The target is a cupin domain-containing protein.

Target sequence: MRSFDFSPSGPAPRDGASEGGEKAVALEALWFLNTRVEIRRPSADGADGVSIAEHRMPFGDSAPLHVHEREAEIFHLLEGEMRFRVGETETLARPGDTLVAPPGVPHTFRVESAKGARCLVITPGPDFEGLIRAAARPAEGPGLPPACAPTADQIEALGALALANRIELLGPPM

Starting binder: MSEKRILMIYISFAANFLRAAVEYKKNFRPLTEKEIKEARERIKEVDKAVEYAKKNYSGLEELIELLEKYKKEFLELTS

Computed backbone of the complex, before any changes:
Amino acid sequence: MRSFDFSPSGPAPRDGASEGGEKAVALEALWFLNTRVEIRRPSADGADGVSIAEHRMPFGDSAPLHVHEREAEIFHLLEGEMRFRVGETETLARPGDTLVAPPGVPHTFRVESAKGARCLVITPGPDFEGLIRAAARPAEGPGLPPACAPTADQIEALGALALANRIELLGPPM
Amino acid sequence: MSEKRILMIYISFAANFLRAAVEYKKNFRPLTEKEIKEARERIKEVDKAVEYAKKNYSGLEELIELLEKYKKEFLELTS
């Protein structure tokens, strides 16, 4: 039996780039798989298109191996330790470290710190933010979502949503 | 995405979920009854996927062995 609980959210309307100044940071708290995502600066809020989100992840969390067609994905560690594989390079990142997964380069990570990890994820455009908004649900509290593994149907749906946002799931998590 | 790739990602997520549960308990605190129940429900579902994968695909043997390892450890730890 399959349960499909993904609800696509439409893209935020592009606010006019000429409104002057960025809007104040709005905390959009979402539960995306096992991650809590707080979107600190939506891509649409600035003419530059830059998206800034804060991710909180539990111990052992790991993304499927994936690639972004056109966006670098910048990770800046705030708490905990995350092991990244970017192309053929493996790096253990600690608070204060910055890593970049360039467009076209497959990458994944695993949270290795027992108390979980927290990082900023910054992209130059809307693609990853679009995937998050399409696949996530509003957070139902101040913490992480209940831990779960996605079902096969949810992974298929996630793959389709990723492709719609120019991201391809290539293989298993770490 | 091909069915084989979906299964590979799915089984890997399940293995990682069980690995995290085993390593978390060893290092921090006992799992809650809710966490154990959810892991056991996931095991039931992934066992069906493993049987399907064995019948329909080759090349997943190492992944399945990894899942079985963490499943065994989890069940022993929570027995």

All structures and changes in binding described here are computed predictions rather than measurements.

The first mutant is F13I, in the binder's first helix, where the phenylalanine lies against target P64, P150, I155 and P173. For binding to the target, F13I is predicted to be detrimental. Isoleucine keeps the other contacts but loses P64, so it probably fills this nonpolar patch less well than the ring. The starting design remains the running best.

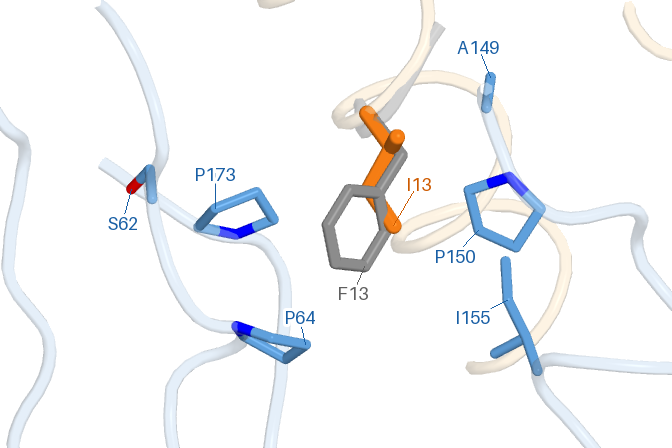
F13I with target S62, P64, A149, P150, I155 and P173; the old side chain is gray, the new one orange and the target's residues blue. Only one of the repeated predictions is pictured each time, with dashes for its possible hydrogen bonds; only those that persist from model to model count as bonds in the text.

R19Q replaces a first-helix arginine that sits close to the like charge of target R110. The mutant is likely on par with the running best and is not kept. Glutamine hydrogen-bonds to R110, while binder I9 loses touch with target P64. Relieving the apparent repulsion seems to bring no net benefit.

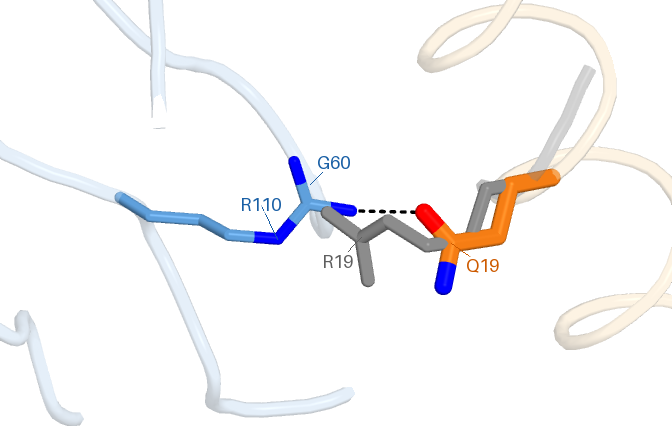
R19Q beside target G60 and R110.

R5W changes an arginine early in the same helix that forms a salt bridge with target E168, hydrogen-bonds to the L169 backbone and rests on L170. Following R5W, the modelled complex is far less stable. Tryptophan lies along target L169, L170 and G171 and bonds to the L170 backbone, but the salt bridge is gone and the contacts of binder M1 and I9 shift. The added packing apparently cannot replace the charge pair.

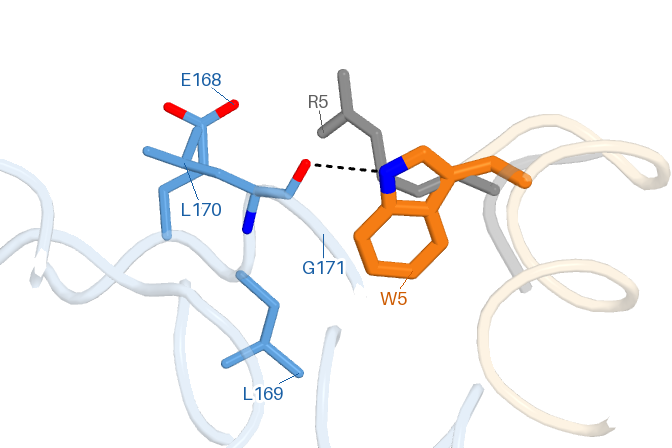
R5W with target E168, L169, L170 and G171.

Further along the helix, E23W replaces a glutamate that leans on target F59. In its presence, predicted binding appears greatly diminished. The mutant cannot be placed on the target with confidence, so there are no new contacts to interpret. The indole may be too bulky here, but that is a guess.

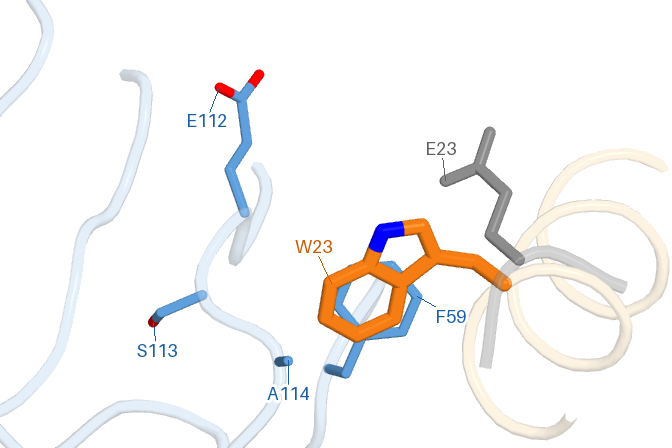
E23W, laid onto the earlier design's pose, with target F59, E112, S113 and A114.

F13D returns to the ring that sits among target P64, P150, I155 and P173. Introduced into the running best, it produces a large loss in predicted binding. No reliable bound arrangement emerges. Burying a carboxylate among nonpolar side chains should be costly, which would explain why aspartate fares worse than isoleucine.

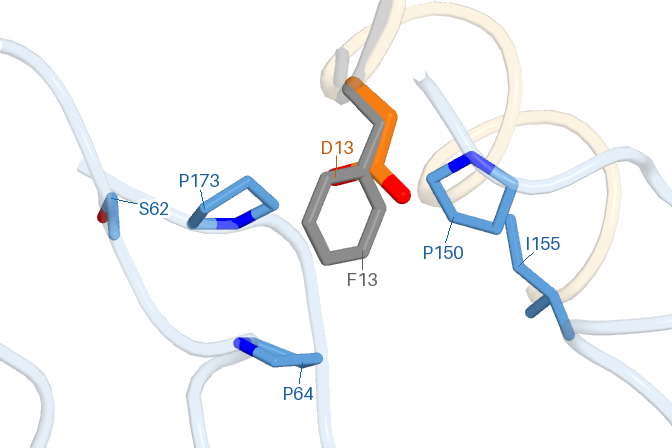
F13D, laid onto the earlier design's pose, with target S62, P64, P150, I155 and P173.

A20T alters a first-helix alanine that touches target F59. With A20T, the binder is expected to bind more avidly, and this mutant becomes the running best. Threonine keeps F59 and adds a hydrogen bond to target R110, which now also meets binder R19 and forms a salt bridge with binder E23. This polar network probably outweighs the contacts lost between binder I9 and target P64 and between binder F17 and target A147.

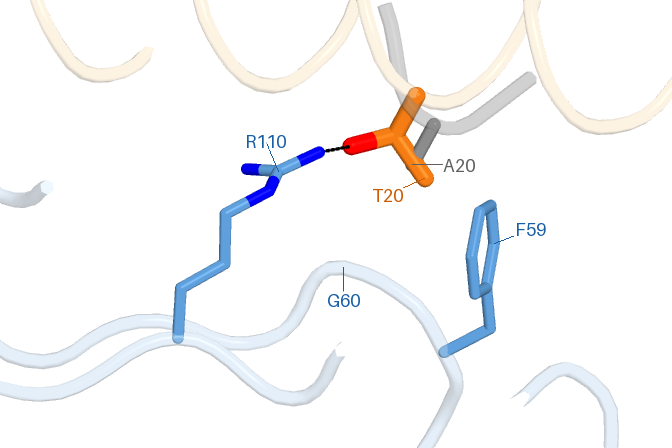
A20T with target F59, G60 and R110.

E38D shortens a glutamate in the second helix that has no steady contact with the target. For computed binding, the mutation is neutral, and it is not carried forward. Aspartate makes no steady contact either and preserves the charge, so presumably the target sees little difference.

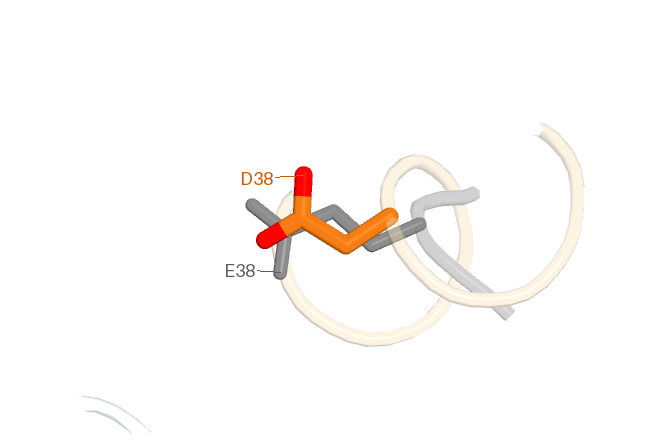
E38D, with no target residue close enough to be drawn.

N16W replaces an asparagine in the middle of the first helix that, in the running best, hydrogen-bonds to target R110 and the backbone of G60. The prediction is a far poorer binder. Tryptophan retains the backbone bond and presses against target N34, G60 and D61, but no longer bonds to R110, and binder M1 leaves target L169. Both the missing bond and the extra bulk may contribute.

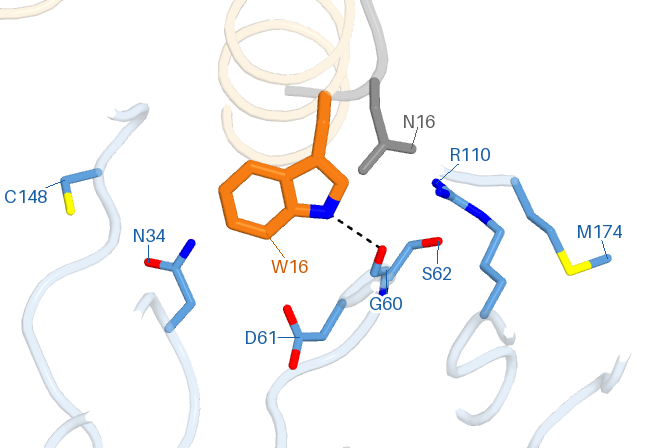
N16W with target N34, G60, D61, S62, R110, C148 and M174.

N16M exchanges the same asparagine, the partner of target G60 and R110, for a flexible, nonpolar side chain. Following this mutation, the modelled complex is less stable. Methionine settles against target S62 and P173 without hydrogen bonds, and binder R19, T20 and E23 all lose interactions with R110. Taken with N16W, this suggests that the small amide is needed to engage that arginine.

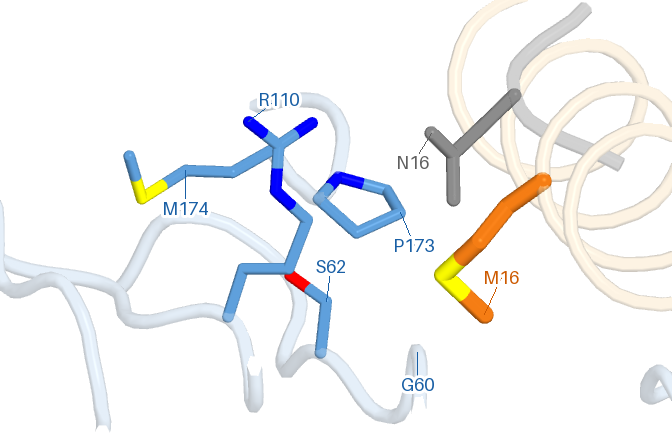
N16M with target G60, S62, R110, P173 and M174.

Next door, F17Q changes a phenylalanine lying against target C148 and A149. In the presence of F17Q, predicted binding appears unaffected, and the running best stands. Glutamine only grazes A149, which implies that the ring's packing there is worth little.

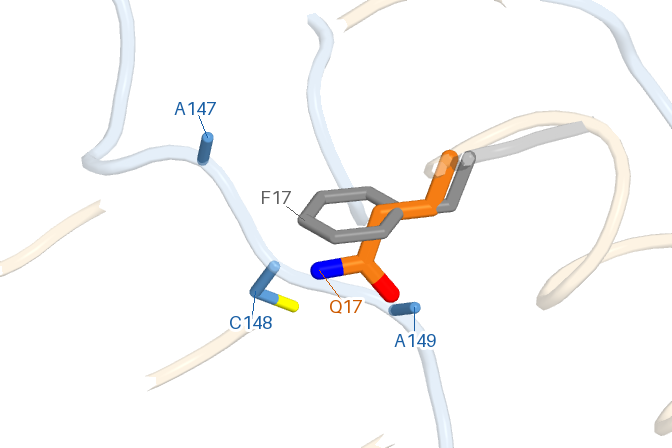
F17Q with target A147, C148 and A149.

Y24I replaces a tyrosine late in the first helix that contacts target F59. Introduced into the running best, it produces a gain in predicted binding and is carried forward with A20T. Isoleucine also contacts F59, so the contacts alone do not explain the gain. A compact, branched side chain may simply fit the ring better.

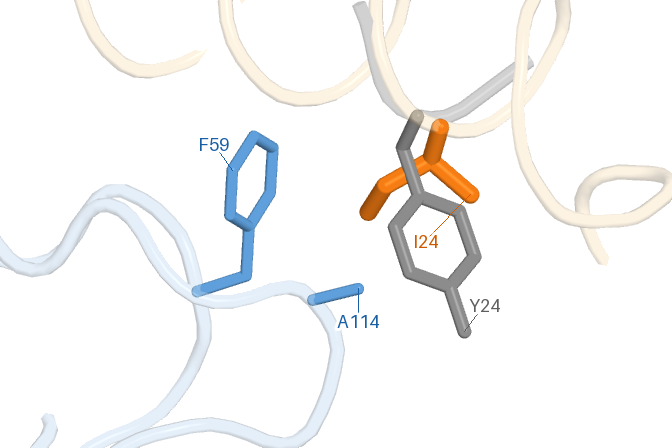
Y24I with target F59 and A114.

F17S puts a small polar residue in place of the ring, which now spans target A147, C148 and A149. With F17S, the binder is expected to bind much as before, and the mutation is not kept. Serine makes only glancing contact with A149, again suggesting that this position contributes little.

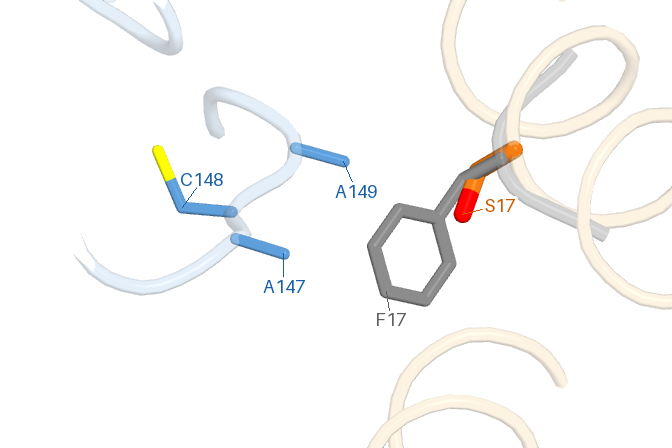
F17S with target A147, C148 and A149.

S12G removes a first-helix side chain that rests on target P172 and P173. For binding to the target, S12G is predicted to be beneficial, and it joins the running best. Glycine only brushes the prolines, while binder L63, in the third helix, now reaches P172. Glycine usually costs a helix some stability, but here it may let the proline-rich stretch settle closer to the binder.

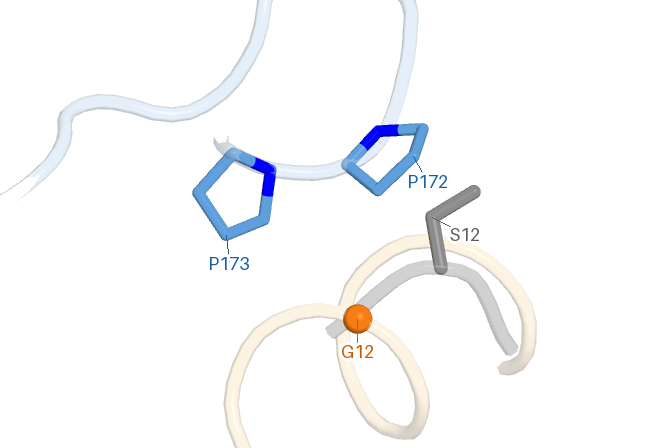
S12G with target P172 and P173.

I6W enlarges a first-helix residue that touches A152 and E156 on a target helix. Following I6W, the modelled complex is about equally stable, so isoleucine stays. Tryptophan keeps only A152. Binder T20 gains target G60, while binder M1 and L63 lose target L169 and P172, respectively. The larger ring seems to be accommodated without adding useful packing.

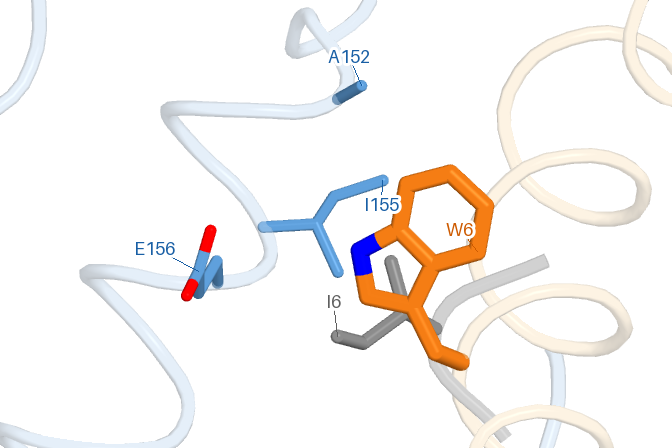
I6W with target A152, I155 and E156.

F17Y adds a hydroxyl to the ring, which in the running best meets target F4, F6 and A149. This mutant is predicted to be on par with the running best and is set aside. Tyrosine lies against target C148 and A149, and binder T20 picks up target G60. As with glutamine and serine, the position appears tolerant.

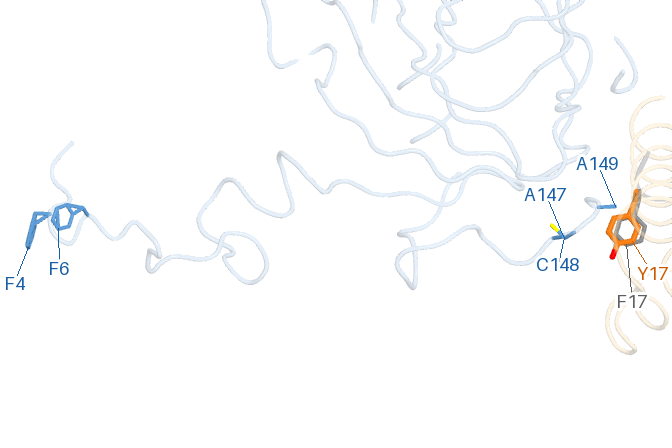
F17Y with target F4, F6, A147, C148 and A149.

R5K substitutes lysine for the arginine that engages target E168, the L169 backbone and L170. In its presence, computed binding appears unchanged, and arginine is retained. Lysine reproduces the salt bridge, the hydrogen bond and the packing. Set beside R5W, this points to a need for a long, positively charged side chain, with either one serving.

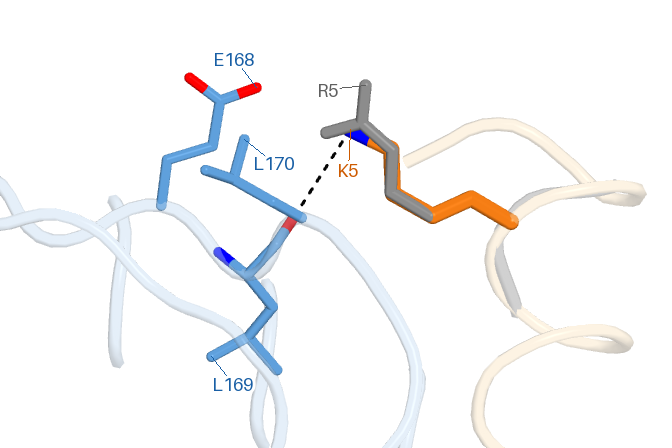
R5K with target E168, L169 and L170.

The best design of the series is S12G+A20T+Y24I, which is predicted to bind far better than the starting design and has a confidently modelled interface.

Final binder: MSEKRILMIYIGFAANFLRTAVEIKKNFRPLTEKEIKEARERIKEVDKAVEYAKKNYSGLEELIELLEKYKKEFLELTS

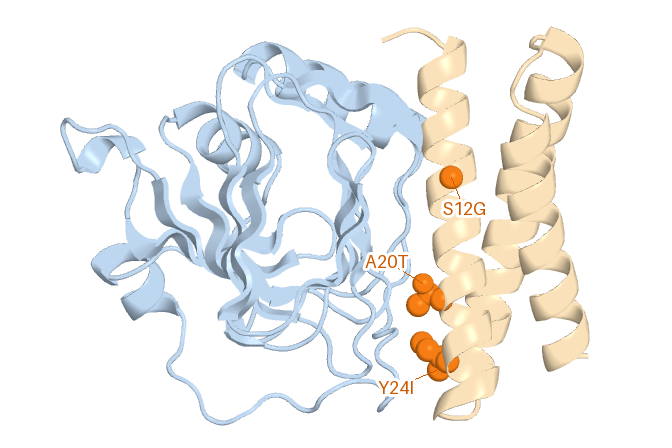
The final complex, with the target pale blue, the binder pale orange and the side chains changed by S12G+A20T+Y24I as orange spheres.

Against this target, the predictions favor a binder whose first helix carries most of the interface. Position 5 wants arginine or lysine to pair with target E168, and position 13 does best with phenylalanine against target P64, P150 and P173. Binder M8, I9 and Y10 add packing nearby, although they are not varied here. At position 12, facing target P172 and P173, glycine is preferred to serine.

Further along, the models favor polar side chains around target R110, with binder N16 and T20 supplying hydrogen bonds and E23 a salt bridge. At position 24, isoleucine is preferred to tyrosine against target F59, and in the final model it also touches target F6. Binder positions 6, 17, 19 and 38 accept the substitutions tried without clear gain or loss. What the predictions advise against is tryptophan at 5, 16 or 23, methionine in place of the amide at 16, and a smaller side chain at 13, above all an acidic one.